Editing a nanobody against plethodontid modulating factor

The target is plethodontid modulating factor from Plethodontinae.

Target sequence: MRSTALLIVLVALFSTGEALRCYELDGTIVECEPGNDDICMYFNDGAEEFRRCGMRGECEDIDAIMKTDSTTFQCCSDDLCNA

Starting nanobody, numbered sequentially rather than by an antibody scheme: QVQLQESGGGLVQAGGSLRVSCAASGRTLSDLINAWFRQAPGKEREFLAAMLRSGLTFYGDSVRGRFTISRDYAKNSVDLQLDGLRPEDTAVYYCAAGEYVDYYRSAESYDYWGQGTQVTVSS

Computed backbone of the complex, before any changes:
Amino acid sequence: MRSTALLIVLVALFSTGEALRCYELDGTIVECEPGNDDICMYFNDGAEEFRRCGMRGECEDIDAIMKTDSTTFQCCSDDLCNA
Amino acid sequence: QVQLQESGGGLVQAGGSLRVSCAASGRTLSDLINAWFRQAPGKEREFLAAMLRSGLTFYGDSVRGRFTISRDYAKNSVDLQLDGLRPEDTAVYYCAAGEYVDYYRSAESYDYWGQGTQVTVSS
Repeated sequence: MRSTALLIVLVALFSTGEALRCYELDGTIVECEPGNDDICMYFNDGAEEFRRCGMRGECEDIDAIMKTDSTTFQCCSDDLCNA
Repeated sequence: QVQLQESGGGLVQAGGSLRVSCAASGRTLSDLINAWFRQAPGKEREFLAAMLRSGLTFYGDSVRGRFTISRDYAKNSVDLQLDGLRPEDTAVYYCAAGEYVDYYRSAESYDYWGQGTQVTVSS
């Protein structure tokens, strides 16, 4: 019973890994890869535009350097949050 | 105090490639915000590329897709690979770094500068 229950729990945990999903610029939905799955991002400063999966450190970096009114920047951690 | 030194400039034919490097003493470059600018005679300084501490990169419109910024942690350098070079790319290439950068495209935001390396592209 314990061995069967442990196996079922391990399989369920293995099977139910919830990867964050984010939008890309073209509206495509992507499942974020491990190592790039902390947050969804949108960035537009008139010179660069991107919408993708990302890491929290990238958000912190952008927060530190974005001091213009023309910059739109969003970091969020909910599924499909960067629409 | 941070001292930056560019290297790798030279003469290259149009369509060719060149790699310029920015080595630092005094600080680890990956702890700073890093950028490359260039300036041709009679022109304003032009933003080429930046790399934030996290590794996030940005490029100027005129070089996106042709130039690639990267770090070499073993050499404590930030490099710019210049591909598909054109005579219009002829300029002095400057390495810059800053701890508190207000806007990555603004040269005034960077505290430390190298003396520049000449890149000349012949037709």

All structures and binding changes here are computational predictions, not experimental observations.

Q: The binder's Leu56, in CDR2, packs against target Phe50 and Ile62. Does L56W weaken the predicted interaction?

A: Yes, it weakens it, so the starting design remains the baseline. Tryptophan keeps both contacts and reaches target Arg52 and Glu58, but binder Tyr59 loses its backbone hydrogen bond to target Glu48. The bulky ring may displace the neighboring stretch of binder.

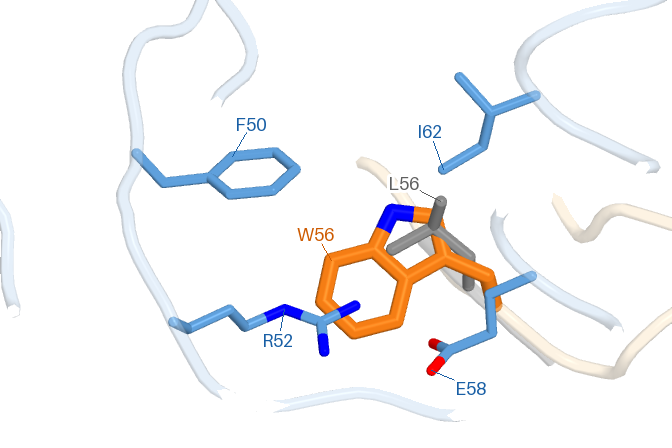
L56W beside target Phe50, Arg52, Glu58 and Ile62, with the old side chain gray, the new one orange and target residues blue. Here and below, any dashes link polar atoms that lie close in one sampled model; the discussion ignores those that don't recur across predictions.

Q: In CDR3, binder Tyr104 rests against target Asp45 and hydrogen-bonds to it. True or false: with Y104Q, predicted binding falls below the baseline.

A: True, it is expected to bind less well. Glutamine leaves Asp45 and touches target Ile65 instead. A flexible amide is probably a poor substitute for a broad aromatic ring.

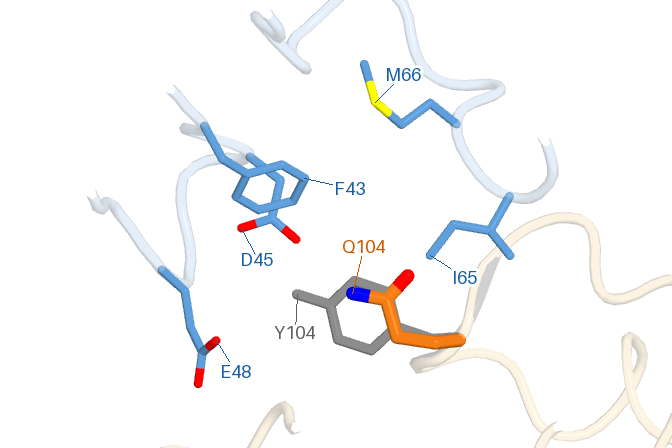
Y104Q with target Phe43, Asp45, Glu48, Ile65 and Met66.

Q: How does L56V, which shortens the binder side chain lying on target Phe50 and Ile62, alter the predicted interaction?

A: It leaves it about the same, and the baseline stays. Valine keeps Ile62 and trades Phe50 for target Glu58. Binder Leu52 now touches Ile62 too, perhaps compensating, while binder Tyr103 loses a hydrogen bond to target Asp45. A smaller aliphatic residue seems adequate here.

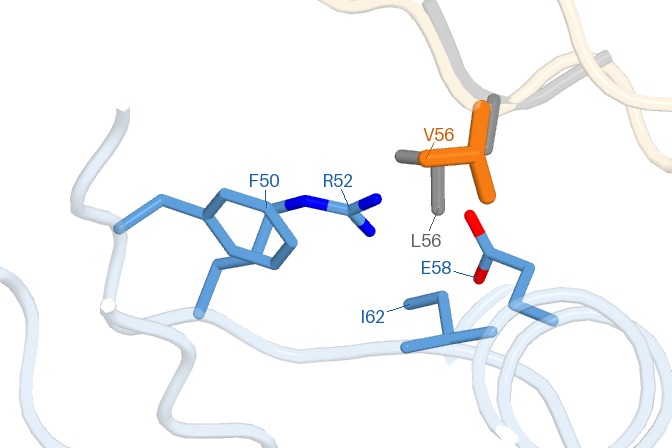
L56V with target Phe50, Arg52, Glu58 and Ile62.

Q: Binder Ser54, in CDR2, touches target Glu58 and hydrogen-bonds to target Asp61 through both side chain and backbone. After S54K, does predicted binding go down?

A: No, it goes up, and this variant becomes the baseline. Lysine keeps the backbone bond, packs on target Gly57 and Asp61, and forms a salt bridge with target Glu60. The backbones of binder Gly55 and Leu56 also bond to Asp61, although binder Tyr103 loses its bond to target Asp45. A long, positive side chain likely suits this acidic helix.

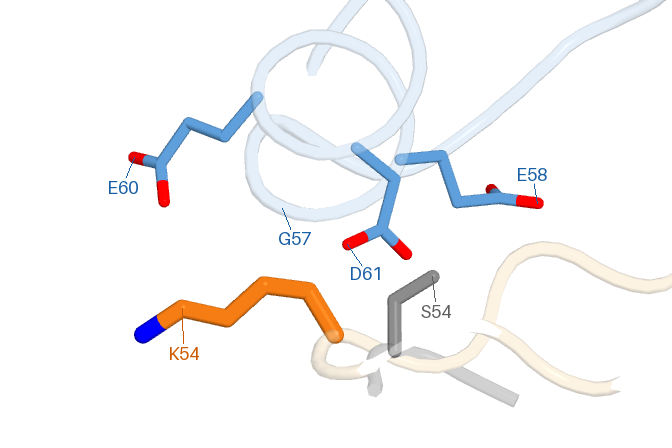
S54K with target Gly57, Glu58, Glu60 and Asp61.

Q: Binder Tyr104 still packs and hydrogen-bonds against target Asp45. Would the Y104L variant be predicted to bind better or worse than the baseline?

A: Worse. Leucine finds no lasting contact with the target, which suggests that hydrophobicity alone cannot replace the ring's shape and reach.

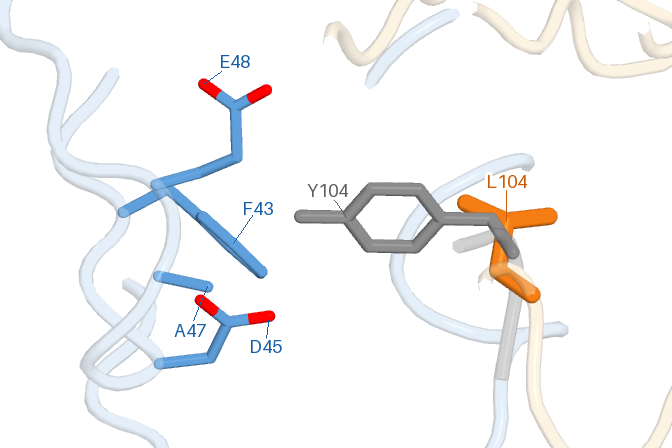
Y104L with target Phe43, Asp45, Ala47 and Glu48.

Q: Binder Phe58, in CDR2, lies against target Phe43 and Glu48. Does F58N weaken the predicted interaction?

A: Yes, greatly. The variant cannot be placed reliably on the target, so its contacts are unknown. A small polar amide presumably cannot replace the packing of one phenyl ring on another.

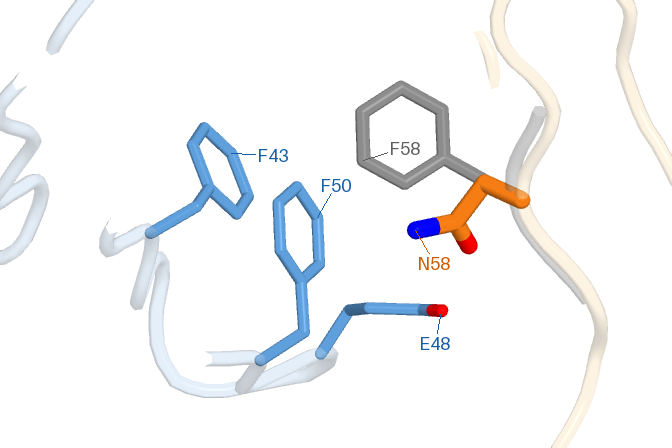
F58N, overlaid on the earlier design's pose, with target Phe43, Glu48 and Phe50.

Q: Binder Tyr103, in CDR3, only grazes target Asp45 and Ala47. True or false: with Y103G, predicted binding falls below the baseline.

A: True, and by a large margin. Glycine holds no contact. Binder Lys54 loses its salt bridge, and binder Gly55 and Leu56 lose their backbone bonds to target Asp61. New salt bridges, from binder Arg53 to Asp61 and binder Arg105 to Asp45, do not compensate. Tyrosine's faint contacts hardly explain the drop; glycine may make the loop too flexible.

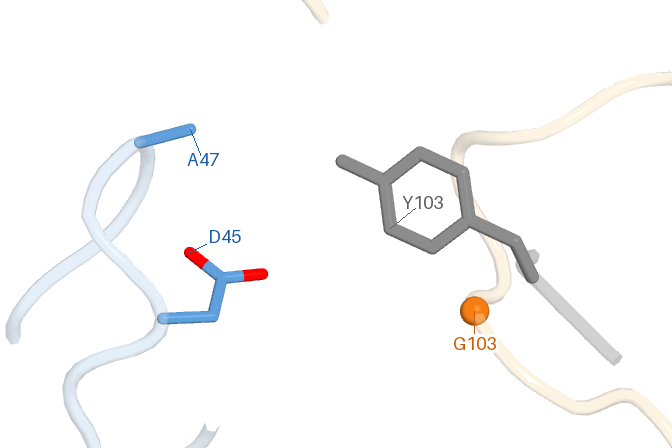
Y103G with target Asp45 and Ala47.

Q: How does Y104K, replacing the binder tyrosine that packs and hydrogen-bonds against target Asp45, alter the predicted interaction?

A: It is greatly diminished, and no dependable binding arrangement emerges. Lysine could in principle pair with aspartate, but a nearby opposite charge apparently does not make up for losing the ring.

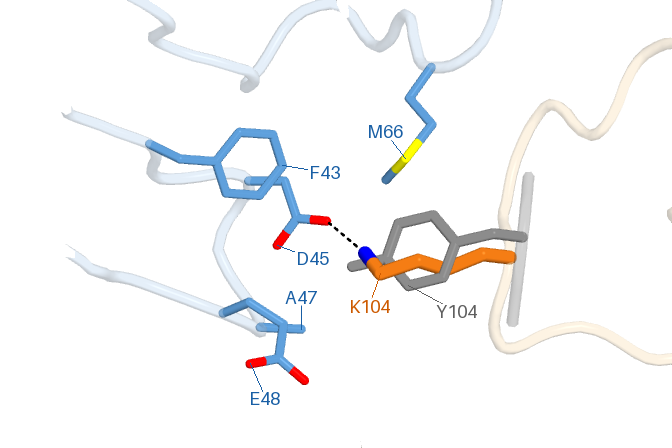
Y104K with target Phe43, Asp45, Ala47, Glu48 and Met66.

Q: F58E puts an acid in place of the binder ring lying on target Phe43 and Glu48. Does predicted binding go down?

A: Yes, steeply, and the variant's position on the target becomes uncertain. Glutamate gives up the aromatic packing and may also be repelled by Glu48.

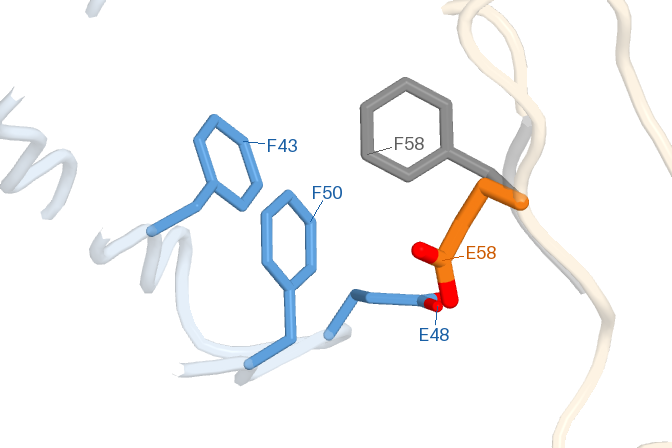
F58E, overlaid on the earlier design's pose, with target Phe43, Glu48 and Phe50.

Q: Binder Val101, in CDR3, just brushes target Met66. Would the V101A variant be predicted to bind better or worse than the baseline?

A: Better, and it becomes the baseline, carrying S54K with it. Alanine packs on target Ala64. Binder Asp102 gains a backbone-to-backbone hydrogen bond with Met66, binder Tyr103 settles on Met66, and binder Tyr104 moves from target Asp45 to Ile65. Binder Arg105 leaves target Ala47. The smaller side chain probably lets CDR3 lie closer to this hydrophobic stretch.

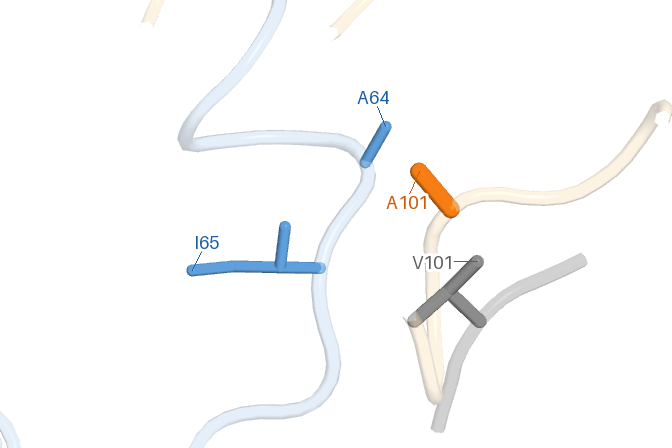
V101A with target Ala64 and Ile65.

Q: Binder Tyr59, in CDR2, hydrogen-bonds to target Glu48 through its backbone. Does Y59F weaken the predicted interaction?

A: No, it is essentially unaffected, and the baseline stays. Phenylalanine makes the same backbone bond, so the hydroxyl appears dispensable. Binder Tyr104 regains a hydrogen bond to target Asp45, without evident benefit.

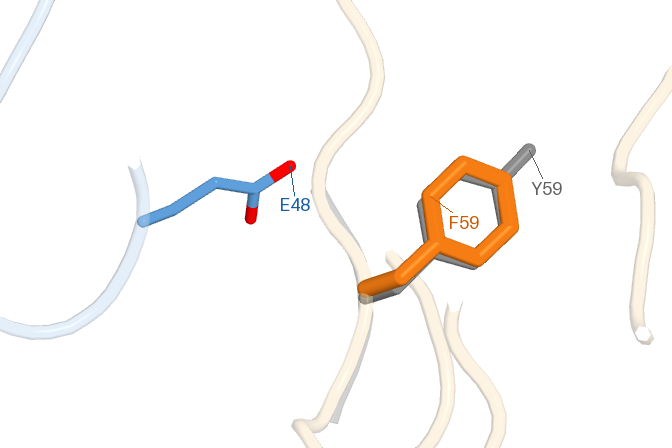
Y59F with target Glu48.

Q: Binder Tyr103 now packs against target Met66. True or false: with Y103G on this baseline, predicted binding declines.

A: True, it is expected to bind less well. Glycine again has no stable contact, and binder Asp102 loses its backbone bond with Met66. Tyrosine likely both covers the methionine and steadies the loop.

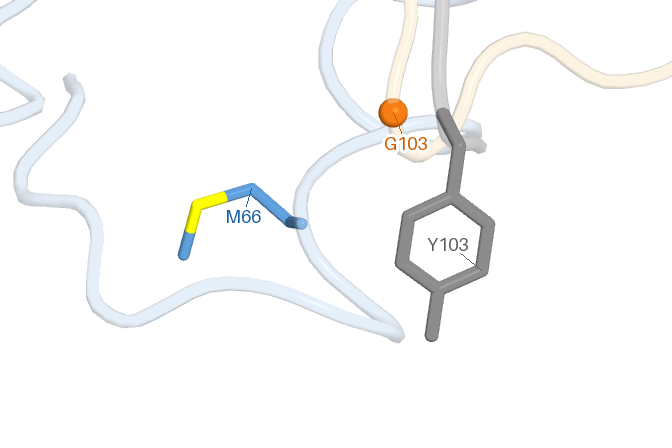
Y103G with target Met66.

Q: Binder Leu56 now touches target Phe50, Glu58, Asp61 and Ile62, and its backbone bonds to Asp61. How does L56E alter the predicted interaction?

A: It is sharply diminished. Glutamate loses Phe50 and the backbone bond, and sits close to the like charges of Glu58 and Asp61. Binder Lys54 loses its salt bridge and binder Gly55 its bond to Asp61, while new contacts from binder Leu52 and Arg53 fail to compensate. Repulsion and lost hydrophobic packing probably both contribute.

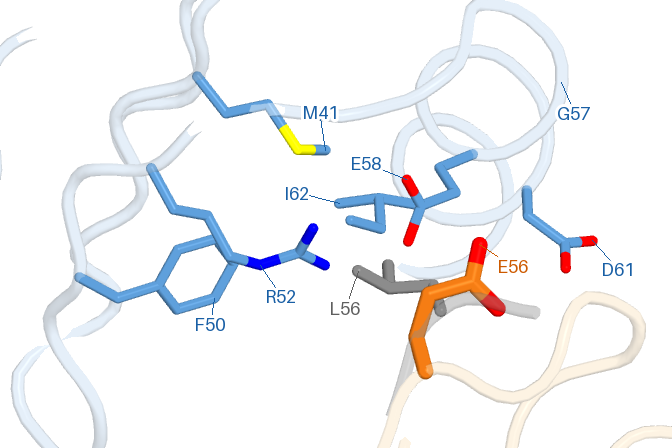
L56E with target Met41, Phe50, Arg52, Gly57, Glu58, Asp61 and Ile62.

Q: L56S puts a small polar residue at that binder position, where leucine meets target Phe50, Glu58, Asp61 and Ile62. Does predicted binding go down?

A: Yes, a long way. Serine adds hydrogen bonds to Asp61 and the backbone of Glu58, but touches neither Phe50 nor Ile62. Extra polar bonds seem unable to replace hydrophobic cover, which valine partly preserved.

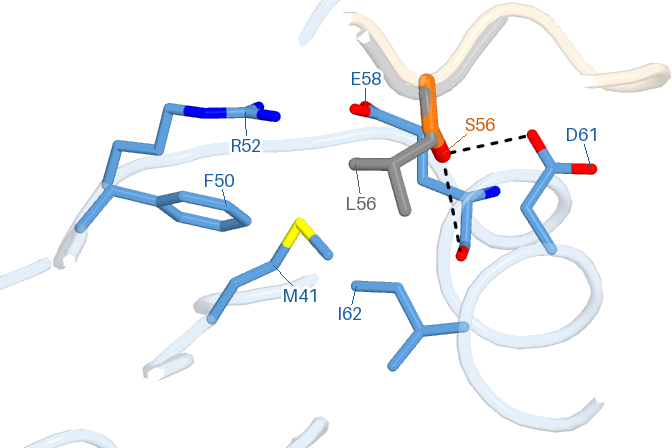
L56S with target Met41, Phe50, Arg52, Glu58, Asp61 and Ile62.

Q: Binder Phe58 still rests on target Phe43 and Glu48. Would the F58K variant be predicted to bind better or worse than the baseline?

A: Far worse, with no trustworthy placement on the target. Although lysine complements the charge of Glu48, both charges have now fared badly here, pointing to the lost ring as the likely cause.

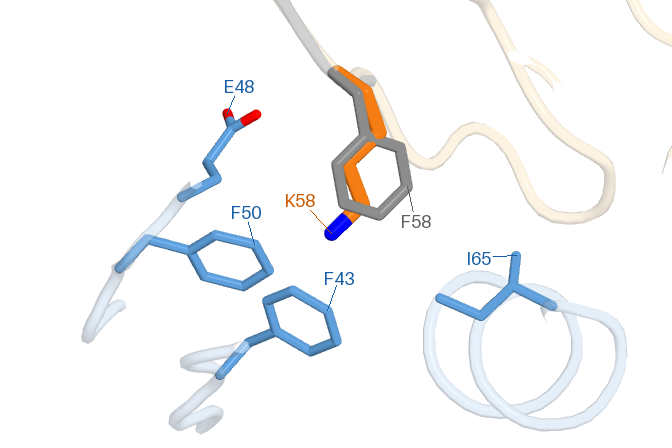
F58K, overlaid on the earlier design's pose, with target Phe43, Glu48, Phe50 and Ile65.

Q: Binder Tyr104 now packs against target Ile65. Does Y104F weaken the predicted interaction?

A: No, it tightens, and the edit joins S54K and V101A in the baseline. Phenylalanine stays on Ile65, and binder Arg105 gains a salt bridge with target Asp45. Unlike glutamine, leucine and lysine on earlier baselines, it keeps the ring. Removing the hydroxyl may suit the nonpolar neighbor and leave Asp45 free for the arginine.

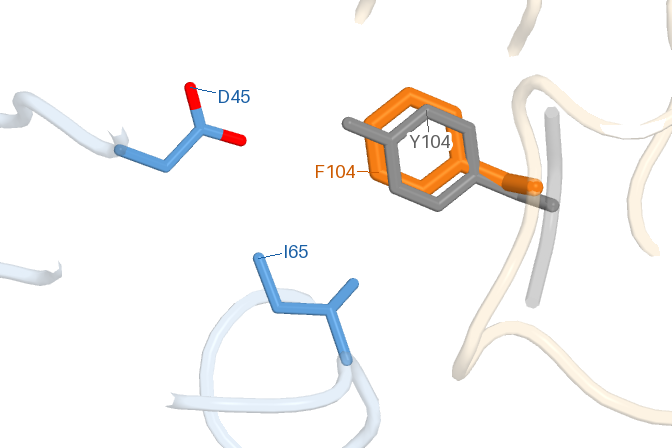
Y104F with target Asp45 and Ile65.

Q: Binder Lys54 forms a salt bridge with target Glu60, touches target Gly57 and Asp61, and bonds to Asp61 through its backbone. True or false: with K54R, predicted binding falls below the baseline.

A: False; it is expected to bind about as well, and lysine is kept. Arginine reproduces all these contacts, suggesting that either long, positive side chain will serve.

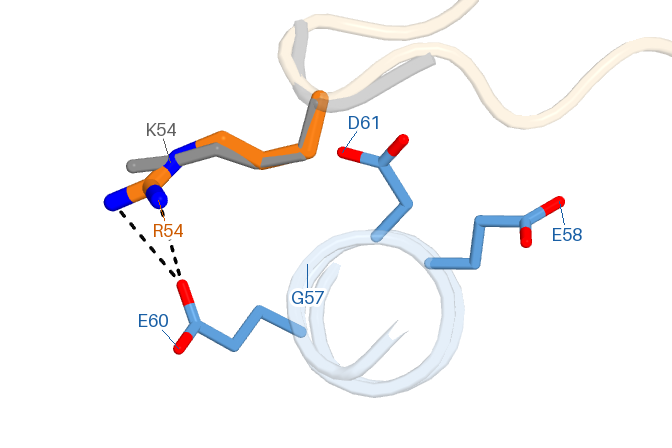
K54R with target Gly57, Glu58, Glu60 and Asp61.

Q: How does F58Y, which adds a hydroxyl to the binder ring lying on target Phe43 and Glu48, alter the predicted interaction?

A: It is severely diminished, and the modelled arrangement is too uncertain to show why. Keeping the ring is not enough; the site may lack room or a bonding partner for the hydroxyl.

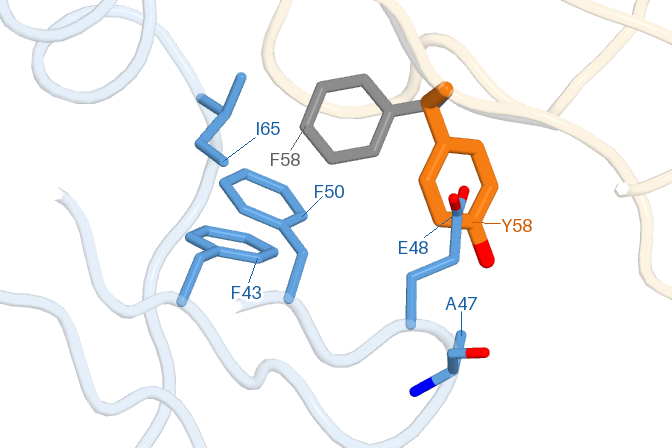
F58Y, overlaid on the earlier design's pose, with target Phe43, Ala47, Glu48, Phe50 and Ile65.

Q: Binder Tyr59 still reaches target Glu48 through its backbone. After Y59K, does predicted binding go down?

A: No, it stays about level, and the baseline is unchanged. Lysine keeps the backbone bond and adds no salt bridge. As with phenylalanine, the side chain seems to matter little.

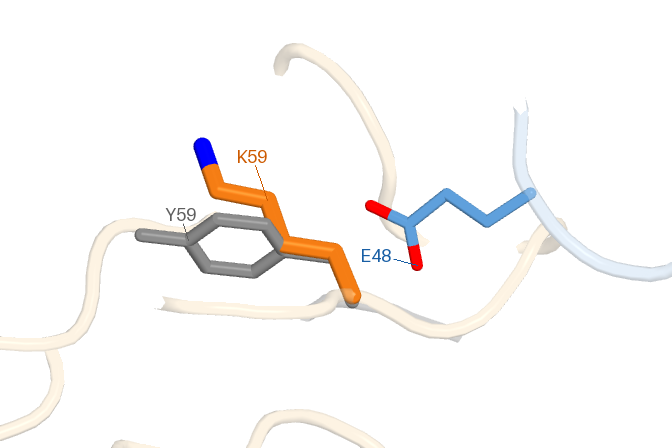
Y59K with target Glu48.

The best design overall carries S54K, V101A and Y104F. It is predicted to bind far better than the starting nanobody, through a confidently modelled interface.

Final sequence: QVQLQESGGGLVQAGGSLRVSCAASGRTLSDLINAWFRQAPGKEREFLAAMLRKGLTFYGDSVRGRFTISRDYAKNSVDLQLDGLRPEDTAVYYCAAGEYADYFRSAESYDYWGQGTQVTVSS

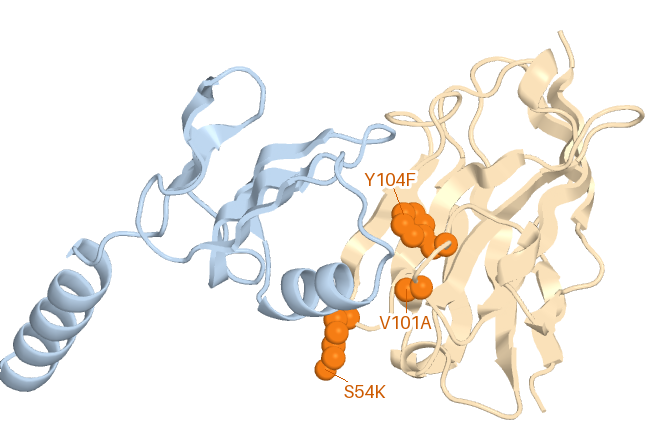
The final complex, with the target pale blue, the binder pale orange and the side chains that differ from the start as orange spheres.

Against this target, the predictions favor hydrophobic packing bordered by positive charges. In CDR2, binder position 58 needs phenylalanine against target Phe43, and position 56 needs leucine or valine against target Ile62. Position 54 favors lysine or arginine reaching target Glu60, while the surrounding backbone bonds to target Asp61. Position 59 contributes through its backbone and tolerates different side chains, and the binder's framework Arg64 pairs with target Glu48.

In CDR3, the predictions favor a small alanine at 101 against target Ala64, tyrosine at 103 on target Met66, and phenylalanine at 104 on target Ile65, with binder Arg105 bridging to target Asp45 and Glu48. They argue against every replacement tried at 58, even tyrosine, against bulky, polar or acidic residues at 56, against glycine at 103, and against losing the aromatic ring at 104.